Client: Which surface of the target does this minibinder covers?

Consultant: The target is thioredoxin from Nonlabens. The binder covers its N-terminal helix, a second helix with the loop that follows, and a nearby strand with part of the C-terminal helix. Every structure and outcome here is a computed prediction, not a measurement.

Client: The target sequence is: MSKFGELINTEKPVLLSFFTEWNEESQSMQDILKNVAATLGDQAKVIKINVDKNVELSNALRIKTLPTFILYKSGEMMWRQSGIQDGNALVTLLQQYS

The starting binder is: DIVIDFLELLEFLLKKFPVRRIKFPNGELFLVLDDPDFDSNGFIKRRRRRYFAFYIKDDNITTFEFDDVSFDENEVISLIIKKIQ

Folding the sequences together gives this model.
């Protein structure tokens, strides 16, 4: 199984957050995502993907604006949205798939 | 930091999606049927897939995206051939 396949192929929901170090909106999500991860604990995984270090993956996923969030469960993409997200909305979303 | 190199990505795509492999004299094309579309709330809107491609020549990887779902496979291949001439 590929490294990416292993990352997303879990019973627990996995939220991927696509960012760059130079993009202020994606950077502004950093503390919010730490809080989301802390709130959910073992119920979900929150993983940050640096677009500049993952160009081919980001292109294959059609990441065009930042931040972009993708929720996977059991290897399937269940939800996707670009732009700033409310931390409580992300917690509620991830709990639905826990 | 997570880093997914091209070979890891290709292995994932080959297992997850229909992939057509097309060999050229000096390169190779991987044509992928892509993920479904999503609504403004982020949930699946349509289960149609769009084409996405990698063209590999020497150590260079070129990516092509086709957002228009009306393109068929032959149209996509023809457009890519024009771009890699």

For the first trial, can I order the binder mutation Phe12Gln without worrying about losing binding?

Consultant: No, predicted binding drops sharply. Phe12, on the binder's first helix, rests against target Phe4, Gly5 and Ile8. With glutamine, no reliable bound arrangement emerges, probably because a polar amide suits that greasy patch poorly.

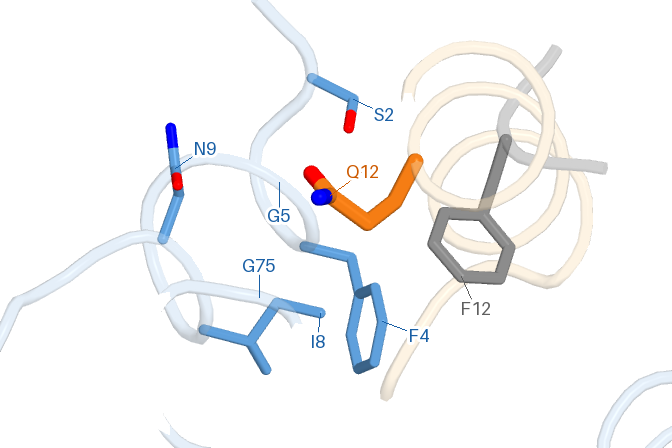
Phe12Gln near target Phe4, Gly5 and Ile8, with the old side chain gray, the new one orange and target residues blue. The close-ups each come from a single predicted structure, whose polar contacts are dashed; the text goes by what most predictions agree on, which may be fewer bonds.

Client: What is the expected affinity change for Glu8Asp?

Consultant: A predicted increase. On the first helix, Glu8 lies against target Lys3. Aspartate keeps that contact, adds target Ser2, and hydrogen-bonds to the backbone of Lys3 and Phe4. The shorter side chain seems to position its carboxylate to cap the target's helix. Binder Glu11 and Thr63 also gain hydrogen bonds. This becomes the working design.

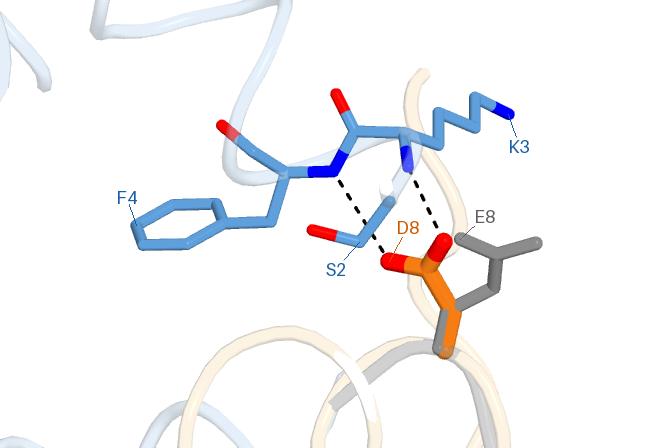
Glu8Asp beside target Ser2, Lys3 and Phe4.

Client: How would Phe12Leu + Phe52Ile change engagement with the target?

Consultant: It greatly weakens predicted engagement. The rings covering the target's Phe4 patch and, from the binder's third strand, target Ala60 both go, and no convincing complex forms. Smaller hydrophobic side chains may fill these sites poorly, but the two effects cannot be separated.

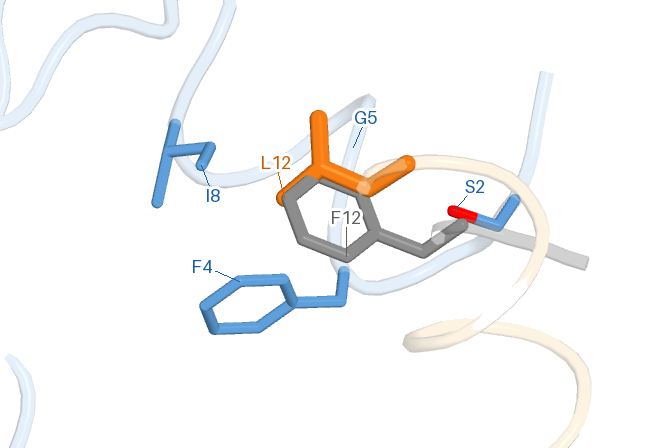
Phe12Leu with target Phe4, Gly5 and Ile8.

Client: Should Phe43Tyr be considered a downgrade from the working design?

Consultant: No, essentially a lateral move in the predictions. Either ring in this binder loop sits against target Trp79 and Leu93. The hydroxyl adds a hydrogen bond to target Gln96, perhaps only repaying the cost of leaving water. The working design stays.

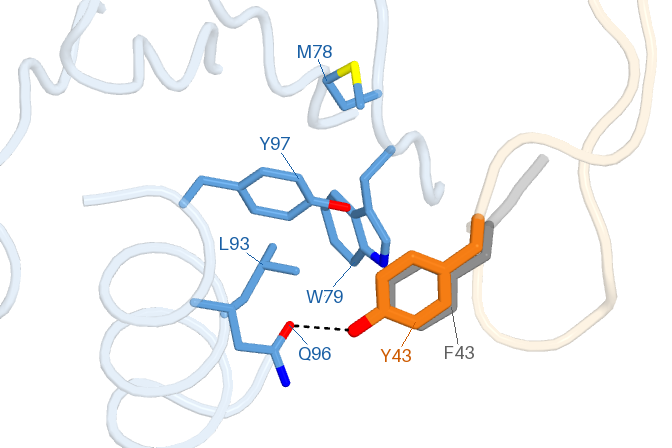
Phe43Tyr among target Trp79, Leu93 and Gln96.

Client: Can I order Phe12Lys without risking binding?

Consultant: No, binding is expected to fall steeply, and the binder has no dependable placement. Lysine would bring a charge to target Phe4, Gly5 and Ile8, which appear to prefer a broad nonpolar face.

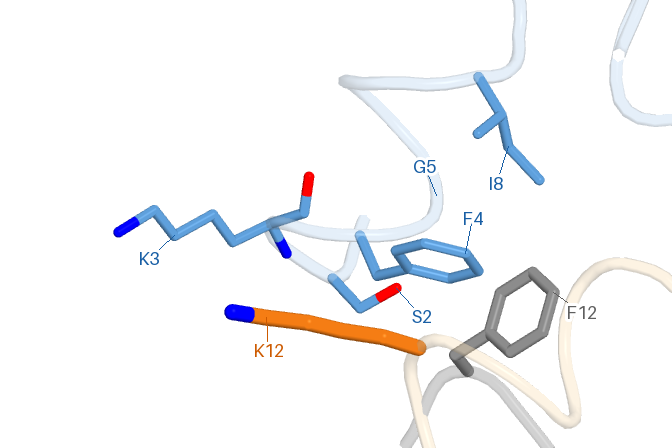
Phe12Lys laid onto the earlier design's pose, near target Phe4, Gly5 and Ile8.

Client: What affinity change should I expect from Phe6Tyr + Phe52Tyr?

Consultant: A large predicted decrease. On the first helix, Tyr6 loses phenylalanine's contact with target Glu56, while Tyr52 still meets target Ala60. Binder Glu11 and Lys16 lose hydrogen bonds to the target's backbone. The added hydroxyls may disturb the fit, though either could be responsible.

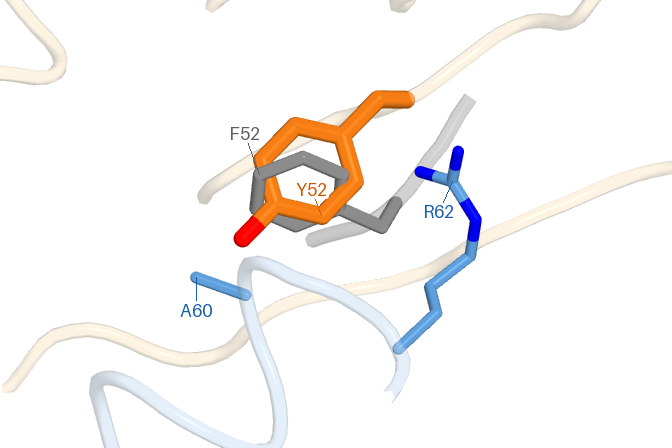
Phe52Tyr beside target Ala60 and Arg62.

Client: What would Gly42Arg + Tyr51Val do to engagement?

Consultant: Modelled engagement weakens severely. Binder Gly42, in a loop, and Tyr51, on the third strand, make backbone hydrogen bonds with target Arg80 and Arg62, respectively. The variant finds no trustworthy pose. Arginine might crowd the close backbone approach that glycine allows, but neither mutation is tested alone.

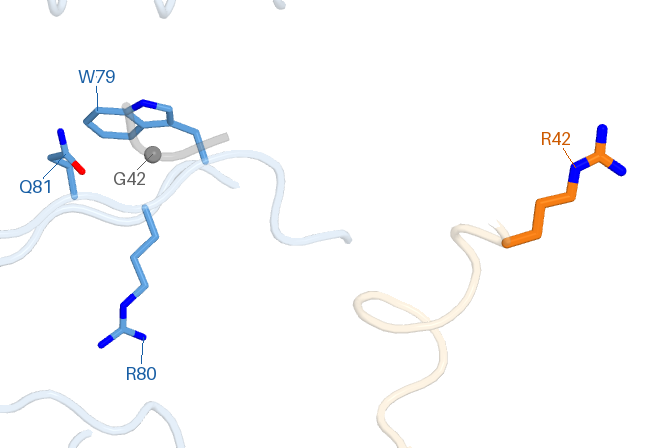
Gly42Arg laid onto the earlier design's pose, by target Trp79, Arg80 and Gln81.

Client: We would like to know whether Lys15Met counts as a downgrade.

Consultant: No, it is predicted to be about level. Either side chain at this first-helix position only grazes target Met1, so its chemistry probably matters little. Binder Ile2 and Glu11 lose contacts without evident cost. The mutation is not kept.

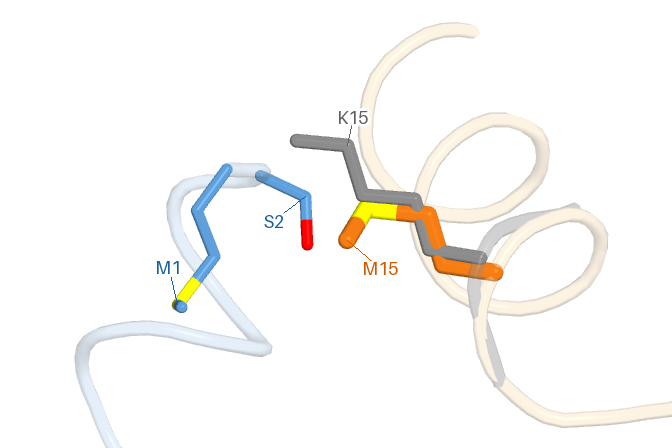
Lys15Met near target Met1 and Ser2.

Client: Is Asp1Tyr + Phe43Tyr safe to order without losing binding?

Consultant: No, predicted binding drops. The binder's N-terminal Asp1 forms a salt bridge with target Lys53, whereas Tyr1 finds no lasting partner. Tyr43 again reaches target Gln96. Since Phe43Tyr alone is neutral, the lost charge pair is the likelier cause.

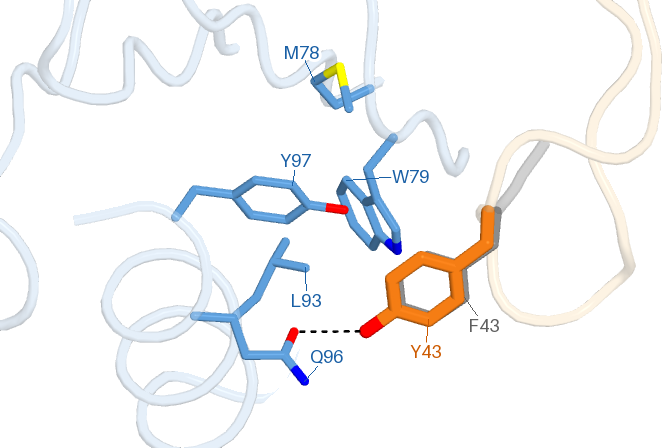
Phe43Tyr with target Trp79, Leu93 and Gln96.

Client: What is the expected affinity change for Phe38Val + Asp67Tyr?

Consultant: A large computed decrease. Both sit in binder loops. Phe38 spreads over target Met77, Trp79 and Arg80, while valine scarcely reaches Arg80. Tyr67 gives up aspartate's salt bridge to target Arg62. Lost packing and lost charge pairing may both contribute.

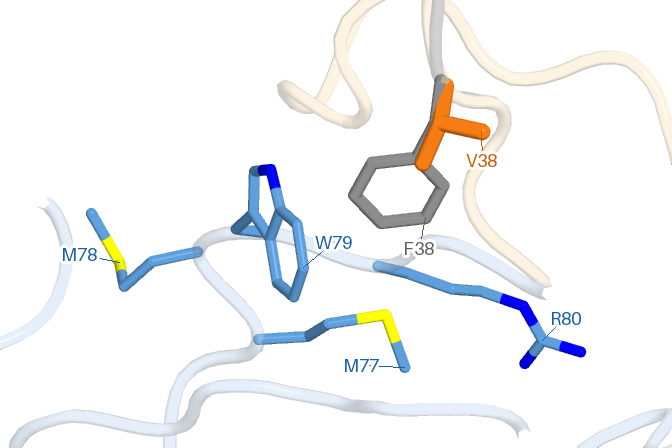
Phe38Val against target Met77, Trp79 and Arg80.

Client: How would Phe54Lys alter engagement?

Consultant: It weakens predicted engagement drastically. Phe54, on the third strand, leans on target Glu56. Lysine might seem a natural partner for that acid, yet no credible complex results. The ring presumably supplies packing, or supports the binder's fold, in a way that a charge cannot.

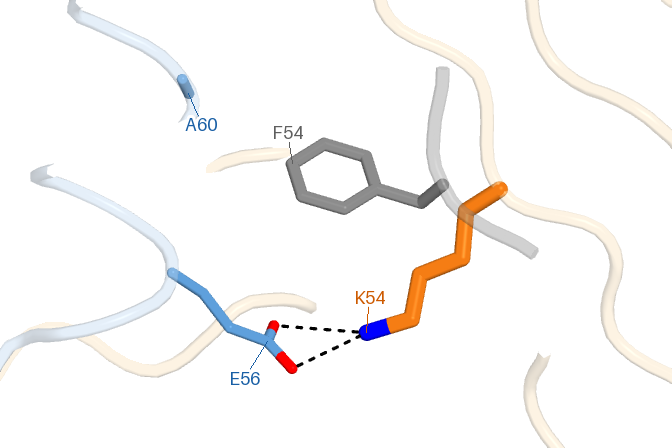
Phe54Lys near target Glu56 and Ala60.

Client: Is Phe43Tyr + Ile44Met a downgrade?

Consultant: No, a predicted upgrade, and it becomes the working design. Tyr43 keeps the loop against target Trp79 and Leu93, and Met44, like isoleucine, only brushes target Met77 and Met78. Phe43Tyr alone is neutral, which points to methionine or the combination, but the contacts do not explain the gain.

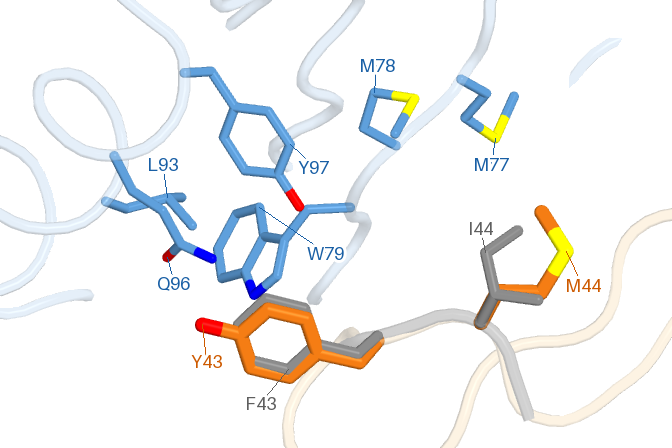
Phe43Tyr + Ile44Met with target Met77, Met78, Trp79 and Leu93.

Client: Can I order Phe52Trp and count on keeping binding?

Consultant: No, a steep drop is predicted. Tryptophan retains the contact with target Ala60 and extends to Arg62, but binder Tyr51 loses its backbone hydrogen bond to that arginine. The larger ring may push the third strand out of position.

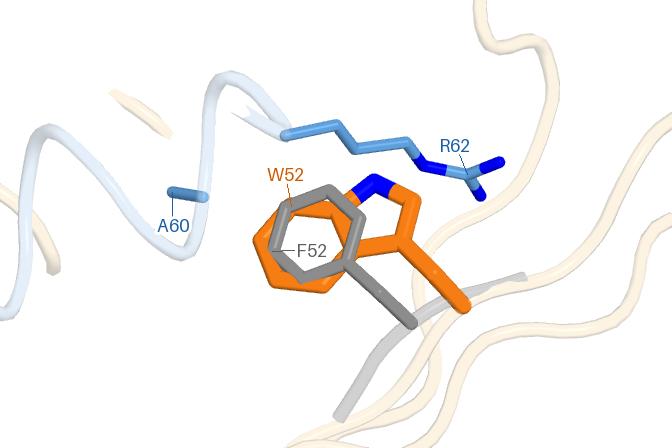
Phe52Trp beside target Ala60 and Arg62.

Client: How is affinity expected to move with Ile4Val + Phe52Thr?

Consultant: Far downward, in the prediction. In the binder's opening loop, Val4 keeps target Phe4, Leu57 and the backbone bond to Asn54, but loses Lys3. Thr52 exchanges packing against target Ala60 for a hydrogen bond to Arg62. Both remove nonpolar surface, and this trial cannot apportion the loss.

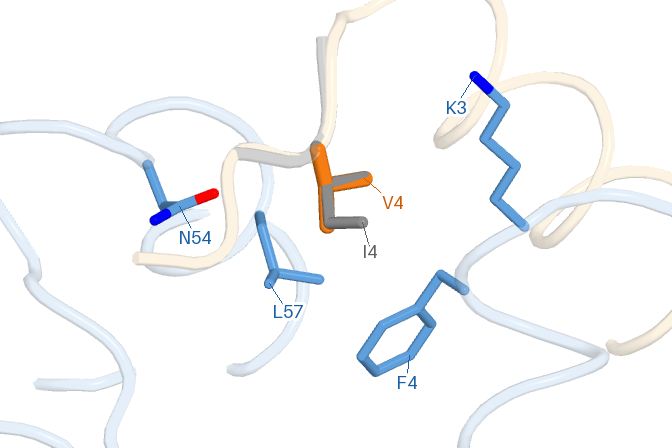
Ile4Val among target Lys3, Phe4, Asn54 and Leu57.

Client: How would Met44Pro + Glu65Leu + Ile81Lys change engagement?

Consultant: It strengthens predicted engagement, and all three enter the working design. Pro44 settles against target Met78, which methionine only skims, and may stiffen the loop. On the fourth strand, Leu65 gives up a salt bridge to target Lys64 and hardly touches Asn59 and Arg62. Position 81, on the binder's second helix, has no stable target contact either way. No single mutation can take the credit.

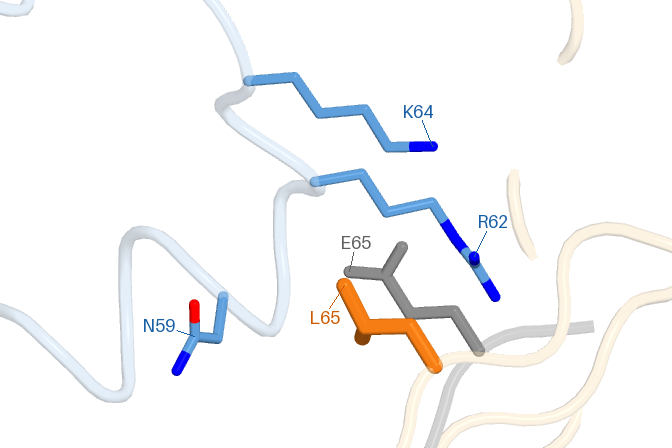
Glu65Leu near target Asn59, Arg62 and Lys64.

Client: Should we regard Phe24Ile + Glu28Thr + Arg50Val as a downgrade?

Consultant: Yes, a major predicted downgrade, with no well-defined binding mode. Binder Arg50, on the third strand, lies against target Arg62 despite their like charges, so valine could remove packing along with repulsion. Phe24 and Glu28, on the first and second strands, make no consistent target contact and might instead support the binder's fold. The cause is unresolved.

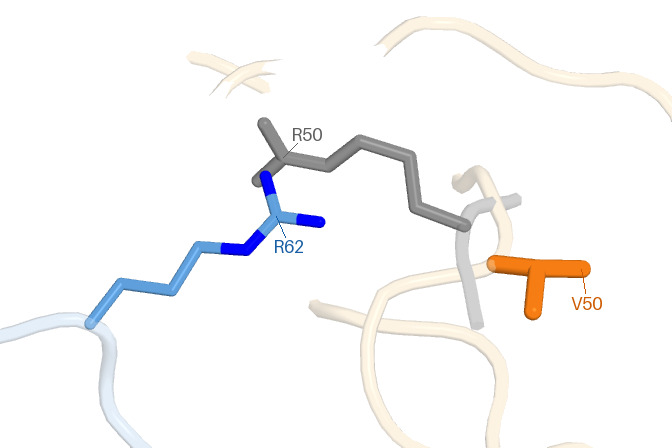
Arg50Val beside target Arg62.

Client: What affinity change is expected for Lys15Arg + Arg50Val + Phe52Thr?

Consultant: A large modelled decrease. Arg15 gains contact with target Met1, Val50 nearly loses touch with target Arg62, and Thr52 again leaves target Ala60 to hydrogen-bond with Arg62. Binder Phe38 also slips off target Trp79. Losing the Phe52 ring is a plausible cause, though not isolated here.

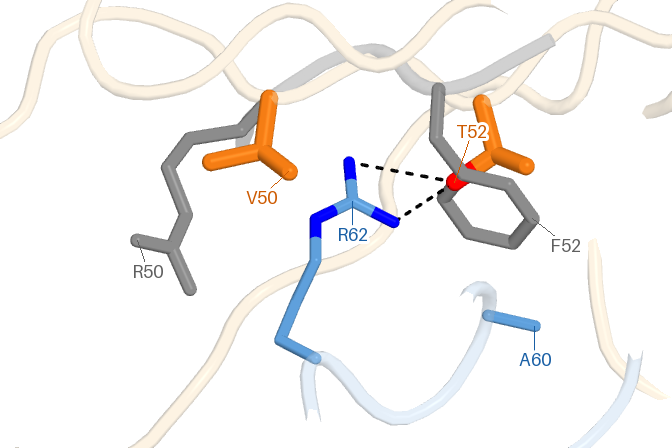
Arg50Val + Phe52Thr with target Ala60 and Arg62.

Client: How would Phe52Thr alone change engagement?

Consultant: It greatly weakens predicted engagement. Threonine makes the same exchange of target Ala60 for Arg62, while binder Asp35 loses its salt bridge to that arginine and binder Tyr43 leaves target Leu93. A hydrogen bond apparently cannot replace the ring's fit. This mutation could suffice to explain the losses in both earlier combinations containing it.

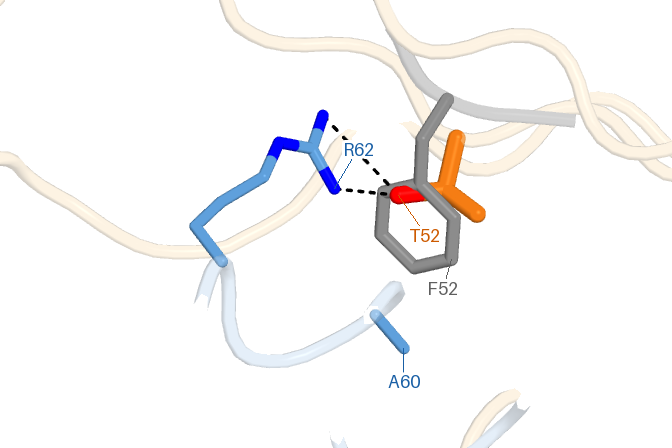
Phe52Thr beside target Ala60 and Arg62.

Client: Which design is best overall?

Consultant: The working design, carrying Glu8Asp + Phe43Tyr + Ile44Pro + Glu65Leu + Ile81Lys relative to the start. It is predicted to bind far better, with a confidently modelled interface.

Its sequence is: DIVIDFLDLLEFLLKKFPVRRIKFPNGELFLVLDDPDFDSNGYPKRRRRRYFAFYIKDDNITTFLFDDVSFDENEVISLIKKKIQ

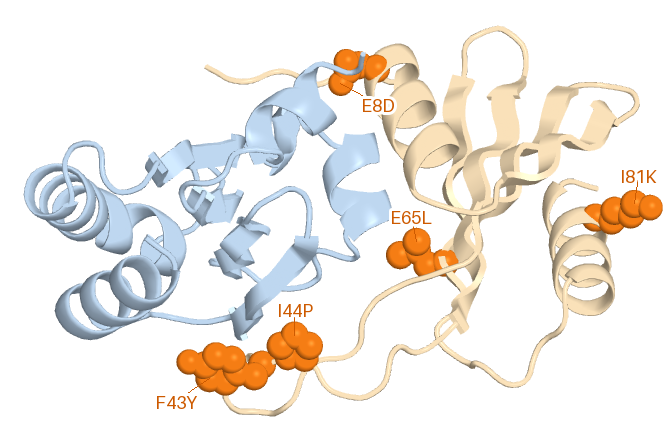
The whole final complex, with the target pale blue, the binder pale orange and side chains that differ from the start as orange spheres.

Client: What does this target want from a binder?

Consultant: The predictions favor phenylalanine at binder positions 12, 52 and 54, facing the target's Phe4 patch, Ala60 and Glu56, respectively. Single mutations support each, and position 52 tolerates neither bulkier tryptophan nor small, polar threonine. They also favor a short acid at binder position 8, bonding to the backbone at the start of the target's first helix.

Along the target's strand from Met77 to Gln81, the favored binder has Phe38, Gly42, an aromatic ring at 43 and Pro44, though most of that evidence comes from combined mutations. The same caution applies to keeping binder Asp1 and Asp67 opposite target Lys53 and Arg62.

The predictions argue against polar or charged replacements for the key rings, and against giving up their close fit for an extra hydrogen bond or a hoped-for charge pair.